The target is a rhodanese-related sulfurtransferase from the Terrabacteria group, possibly a single domain of it.

Target sequence: MSILADIQKWYASNCDGEWEHGFGITINTLDNPGWSVTINLKDTNLEGKNFEPFQNEASEERWIYCSVEENKFRGAGDETKLEEILKVFLDWAFVAKRRLVETARTAH

Starting nanobody, numbered sequentially: EVQLVESGGGLVQAGGSLGLSCSASGLLLSIRDVGWYRQAPGKQREFVARIDSKGKIEYADTVKGRFTISRDNAKNTVYLQMNSLKPEDTAVYYCSSQLASLVEYWGQGTLVTVSS

Computed backbone of the complex, before any changes:
Amino acid sequence: MSILADIQKWYASNCDGEWEHGFGITINTLDNPGWSVTINLKDTNLEGKNFEPFQNEASEERWIYCSVEENKFRGAGDETKLEEILKVFLDWAFVAKRRLVETARTAH
Amino acid sequence: EVQLVESGGGLVQAGGSLGLSCSASGLLLSIRDVGWYRQAPGKQREFVARIDSKGKIEYADTVKGRFTISRDNAKNTVYLQMNSLKPEDTAVYYCSSQLASLVEYWGQGTLVTVSS
């Protein structure tokens, strides 16, 4: 499934009449140039989940950095990195959905 | 593995000059906002100078005209040239860097002592 379709599904799965009013996903351009992506994790199944910062800064022209801080996923990258930022988020988020199923099976 | 390392601190007489360096490993300073801050004993950390990824520079009023910030992208290093030093410039000087409002990295600091 495409990155866009998966992002839409994740966003829709968190819409509960309240969460989406807090700026769930924000995508901006940067003056570097580049892209910035902020995703609100508060009150989602990703809240408090560990994220290993993702960093590849090959040159001034080709770079990406993603982290989670204060219940927000934050990604930035050069002008070619928007899709990769979203994929980093989705790969991390899909593991969390799989973990929820496992936790429900083994919960006390 | 991400590290900012300040160097060049030391003892200098009032009216003298001193150059500080901030070298980075594990990150590129050229795509970041890089700043110098200082903290005297018993005081809060205060802003000194900043250079953004586009080369825009800002100074604290207390150092304007005496201090110069610059960046050497080839060496992944930011410099603070401090001229006409005063005893009140005595502090631990810290380098910081931040990418697009993401997590901020700090160095360990270098001590500058200005004797009268």

All structures and binding effects here are computational predictions, not measurements.

The first mutant is L28E + S53G + L102N + V103I. Binder L28 lies against target E57 and S59, S53 grazes target N32, and L102 and V103 rest on target R74 and Y65, respectively. Relative to the starting design, the mutant is predicted to bind worse. It has no reliable pose. A glutamate beside target E57 may be repelled, but no mutation is isolated.

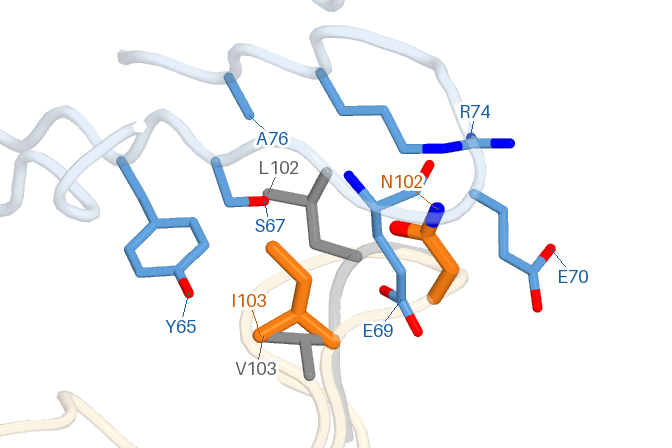
L102N + V103I overlaid on the earlier pose near target Y65 and R74, with old side chains gray, new ones orange and target residues blue. Only one of the repeated predictions is pictured each time, with dashes for its possible hydrogen bonds; a bond that most other predictions lack is treated as absent in the text.

Next comes I31T. Binder I31, in CDR1, sits against target E57, E60 and W63, and its backbone hydrogen-bonds to target N32. Carrying I31T, the binder is predicted to be impaired in binding. The model cannot place it confidently, perhaps because the smaller, more polar threonine covers W63 poorly.

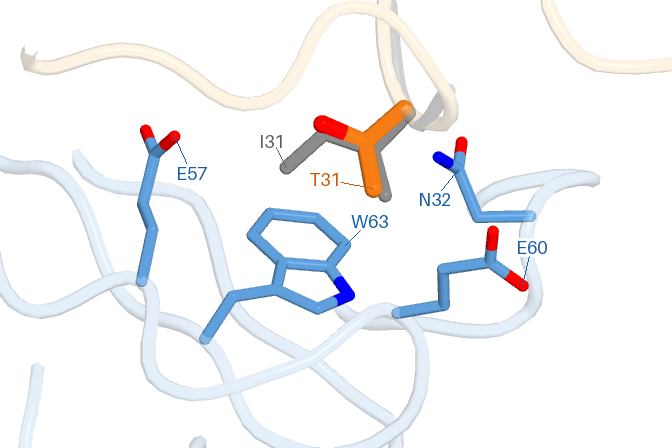
I31T overlaid on the earlier pose near target N32, E57, E60 and W63.

The binder is changed by G26S + L28Y + L102R + Y105V. The G26 backbone hydrogen-bonds to target Q55 and Y105 to target Y65, while L28 contacts target E57 and S59 and L102 meets target R74. The expected result is weaker binding, so the starting design remains the current lead. No dependable pose emerges. An arginine facing R74 is one possible cause among several.

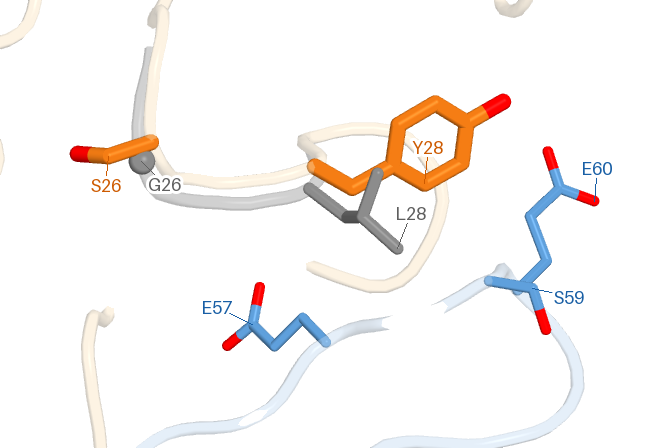
L28Y + G26S overlaid on the earlier pose near target E57, S59 and E60.

V103W replaces a CDR3 valine that leans on target Y65. With it, the binder is predicted to bind more avidly, and the mutant becomes the current lead. The tryptophan keeps Y65, extends over target R74, G75 and A76, and hydrogen-bonds to target S67. Its broad ring likely covers strand surface that valine cannot reach.

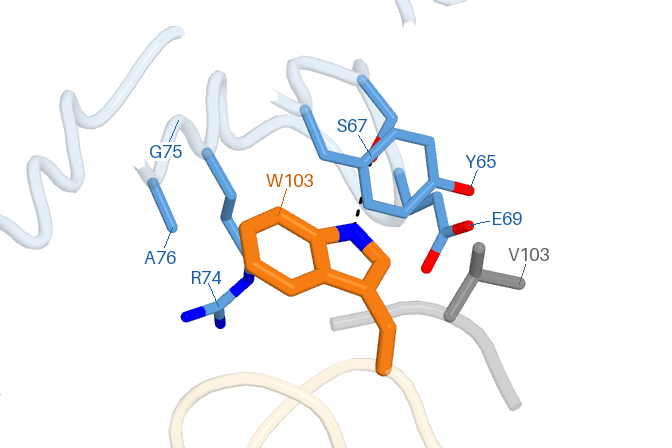
V103W beside target Y65, S67, R74, G75 and A76.

L28F + L102Y changes the leucine on target E57 and S59 and the one on target R74. Relative to the current lead, this mutant is expected to bind better, and both mutations carry forward. F28 keeps the backbone bond to E57 and extends its packing to target E60, while Y102 stays on R74 and hydrogen-bonds to target E69. Binder R32 gains a hydrogen bond to target Y65, although bonds from binder G26 to target Q55, K54 to the target N32 backbone, and Y105 to target Y65 disappear. Either ring's longer reach could explain the gain.

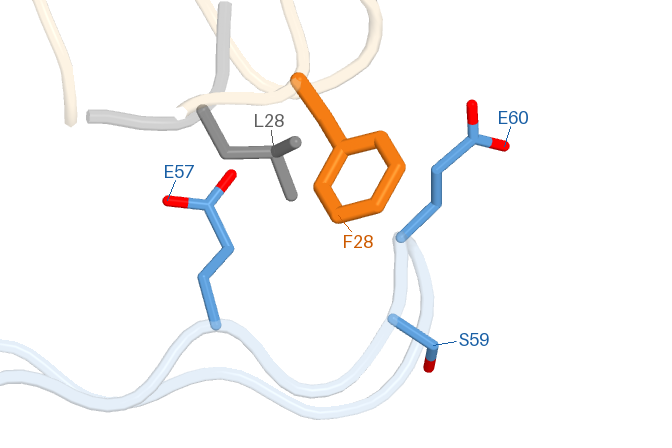
L28F beside target E57, S59 and E60.

In S30N + S53G + K54Q + Y102P, the outgoing S30, K54 and Y102 hydrogen-bond to target E60, the D31 backbone and E69, respectively, and S53 brushes target D31 and N32. The mutant is predicted to be severely impaired in binding. No credible pose remains. Proline lacks the tyrosine's ring and hydroxyl, and glutamine removes a positive charge near D31, so several losses may compound.

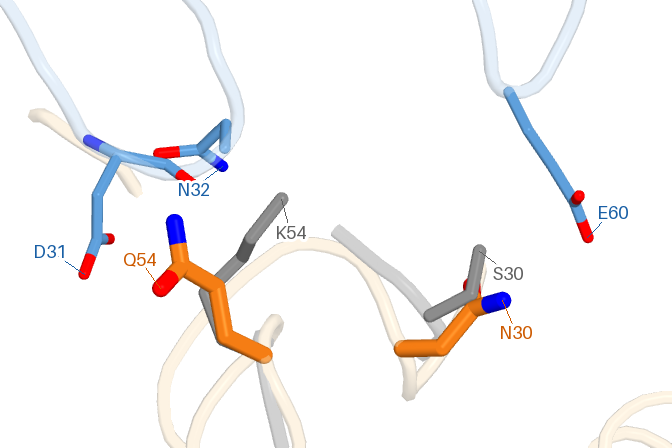
K54Q + S30N overlaid on the earlier pose near target D31, N32 and E60.

The binder is next changed by F28Y + S30D + S53D + K54R. F28 lies along target E57, S59 and E60, S30 bonds to E60, and S53 and K54 face target D31. What follows is a large predicted loss of binding. The pose is uncertain, but both new aspartates would sit near target carboxylates, making repulsion plausible.

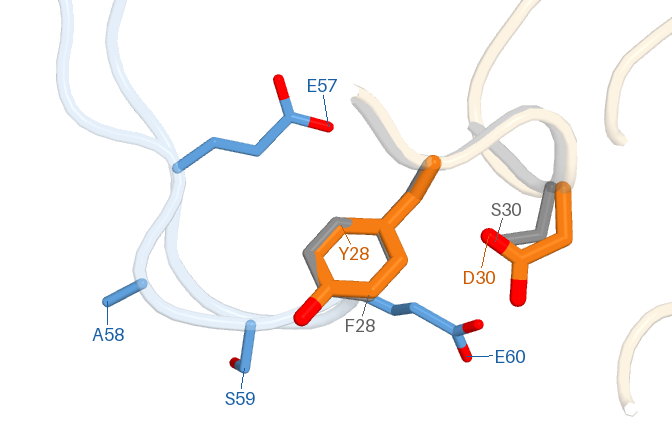
F28Y + S30D overlaid on the earlier pose near target E57, S59 and E60.

L27W + F28L + Y102R + Y105S alters binder L27 and Y105, which skim target E57 and Q55, along with F28 on target E57, S59 and E60 and Y102 on target E69 and R74. The binder is expected to bind far less avidly. It cannot be placed reliably. Losing the rings at 28 and 102 while putting arginine against R74 may be responsible.

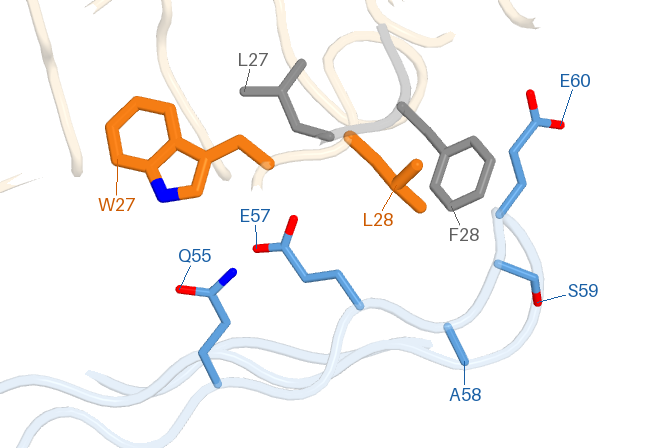
F28L + L27W near target Q55, E57, S59 and E60.

K54R changes a CDR2 lysine that rests on target D31 and hydrogen-bonds to its backbone. Relative to the current lead, the mutant is predicted to bind better, and it takes the lead's place. Arginine keeps the packing and forms a salt bridge with D31, likely because its guanidinium reaches the carboxylate more readily. The same mutation appears in the earlier mutant with two aspartates, whose predicted loss therefore probably comes from its other changes.

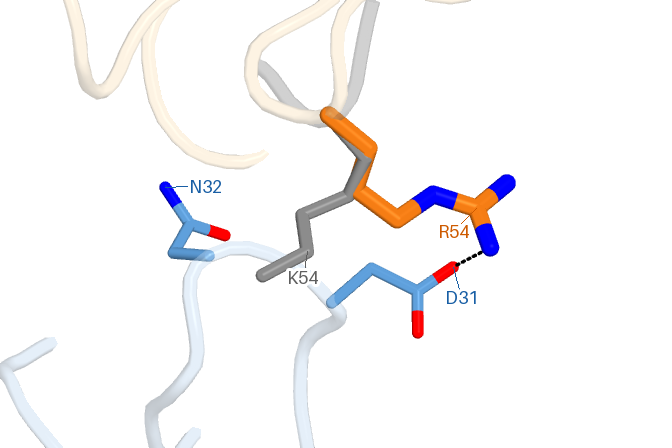
K54R beside target D31 and N32.

F28L + R54N replaces the ring on target E57, S59 and E60 and the arginine paired with target D31. Carrying both, the binder is expected to be greatly impaired in binding. There is no trustworthy pose. Leucine at 28 is compatible with the starting pose, which casts some suspicion on the lost charge at 54, but the two effects are not separated.

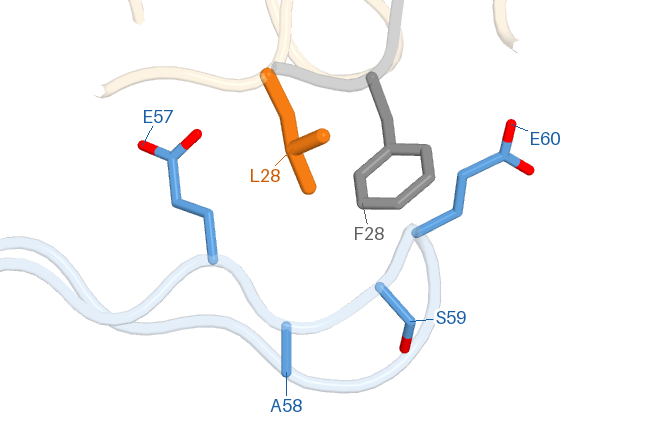
F28L near target E57, S59 and E60.

The binder is changed by Y102D, at the tyrosine that lies on target R74 and bonds to target E69. Predicted binding falls sharply. No convincing pose is found. Although aspartate might seem a partner for R74, it probably sacrifices packing and brings a negative charge too near E69.

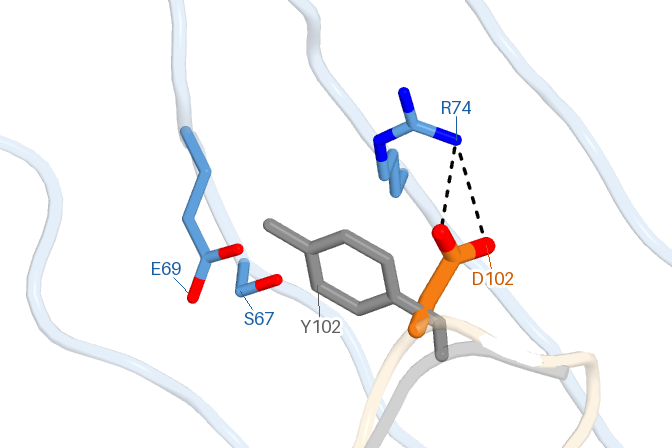
Y102D near target S67, E69 and R74.

In L27F + S53K + I57T + S101D, binder L27 only grazes target E57, S53 lightly meets target D31 and N32, and I57 and S101 make no lasting contact. The mutant is predicted to bind more avidly, and it becomes the current lead. K53 settles against D31 and N32 and forms a salt bridge with D31, while binder R54 stops packing there. F27 remains marginal, and T57 and D101 stay out of steady contact. The new charge pair is the likeliest explanation, though S53K is not tested alone.

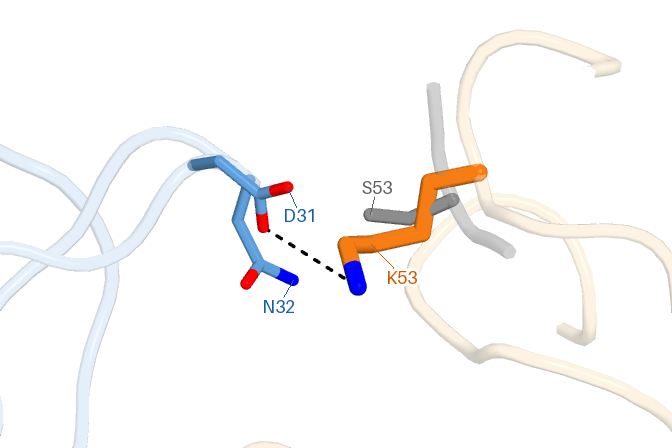
S53K beside target D31 and N32.

S30N changes the serine that hydrogen-bonds to target E60. Relative to the current lead, the mutant is expected to bind worse. Asparagine keeps that bond and adds packing on E60, but binder I31 loses contact with target E57, and binder K53 loses its packing on target D31. The larger side chain may nudge its neighbors out of position.

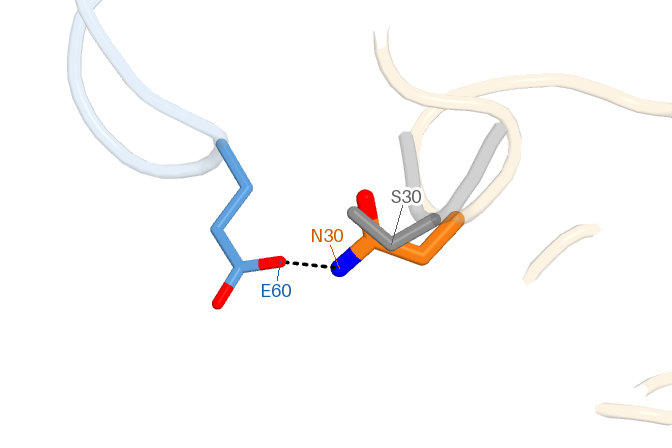
S30N beside target E60.

S30A alters the same serine, again bonded to target E60. Carrying it, the binder is essentially unchanged in predicted binding, and the current lead keeps serine. Alanine touches E60 without a hydrogen bond. Together with S30N, this suggests that small size matters more here than the bond.

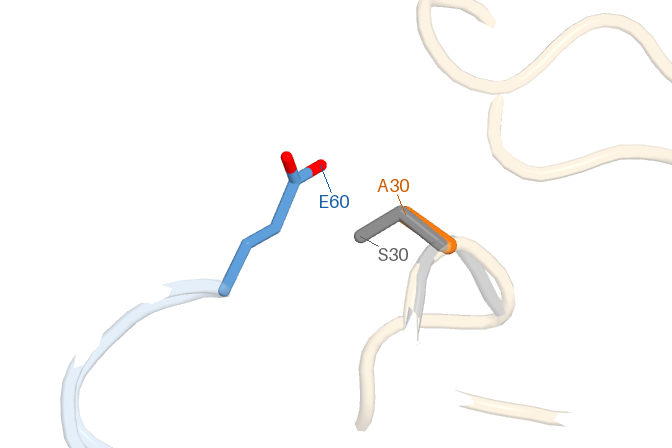
S30A beside target E60.

The binder is changed by F27V + S30H + I31N + R32H. F27 skims target E57, S30 bonds to target E60, I31 lies against target E57, E60 and W63, and R32 forms a salt bridge with E57 and a hydrogen bond to target Y65. What follows is predicted impairment. Binder V27 packs on E57 and H30 on E60. Binder N31 keeps W63 and the backbone bond to target N32, but trades its packing on the glutamates for a bond to the E60 backbone. Binder H32 only hydrogen-bonds to E57, and Y105 gains a bond to target Q55. The new contacts apparently cannot replace the salt bridge and isoleucine packing.

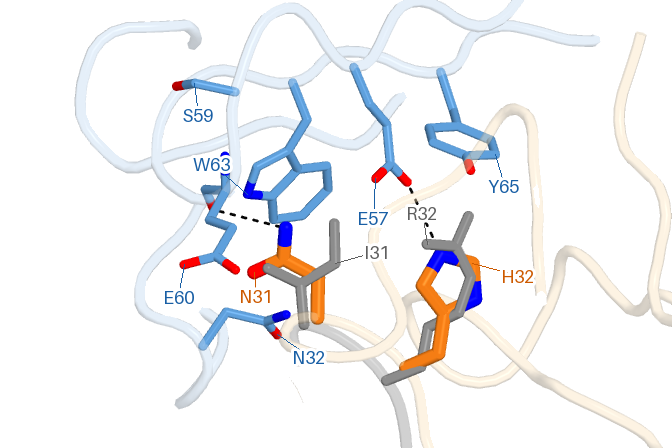
I31N + R32H near target N32, E57, E60, W63 and Y65.

R32N replaces the arginine that links target E57 and Y65. With it, the binder is predicted to bind far less avidly. The asparagine finds no lasting partner, and binder K53 loses its packing on target D31. As with histidine at this position, the likely problem is too little reach and positive charge to pair with E57.

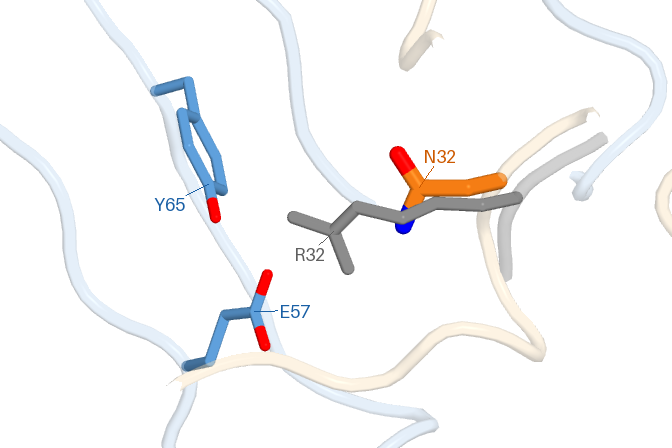
R32N near target E57 and Y65.

The best design overall carries L27F + L28F + S53K + K54R + I57T + S101D + L102Y + V103W. It is predicted to bind far better than the start, with moderate confidence in its modelled interface.

Final sequence: EVQLVESGGGLVQAGGSLGLSCSASGFFLSIRDVGWYRQAPGKQREFVARIDKRGKTEYADTVKGRFTISRDNAKNTVYLQMNSLKPEDTAVYYCSSQLADYWEYWGQGTLVTVSS

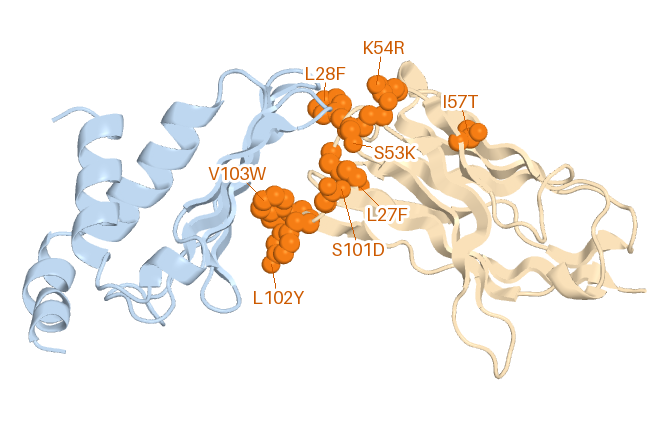
The final complex, with the target pale blue, the binder pale orange and side chains that differ from the start as orange spheres.

The predictions favor a binder that covers this target's exposed strands with large side chains and meets its acidic residues with positive charge. In CDR3, that means tryptophan at 103 across target Y65, C66 and R74 to A76, with a bond to S67. Alongside it, tyrosine at 102 spans target R74 and E69, and leucine at 99, never varied, rests on target W63 and Y65.

In CDR1, they favor arginine at 32 for target E57 and Y65, isoleucine at 31 against target W63, phenylalanine at 28 along target E57, S59 and E60, and a small serine or alanine at 30. In CDR2, they favor lysine at 53 and arginine at 54 near target D31, with K53 supplying the main contact in the final model.

Single mutations argue against asparagine at binder position 30 or 32, threonine at 31 and aspartate at 102. Combined mutations suggest, less firmly, avoiding acidic residues at 28, 30 and 53, arginine at 102, and loss of the positive charge at 54.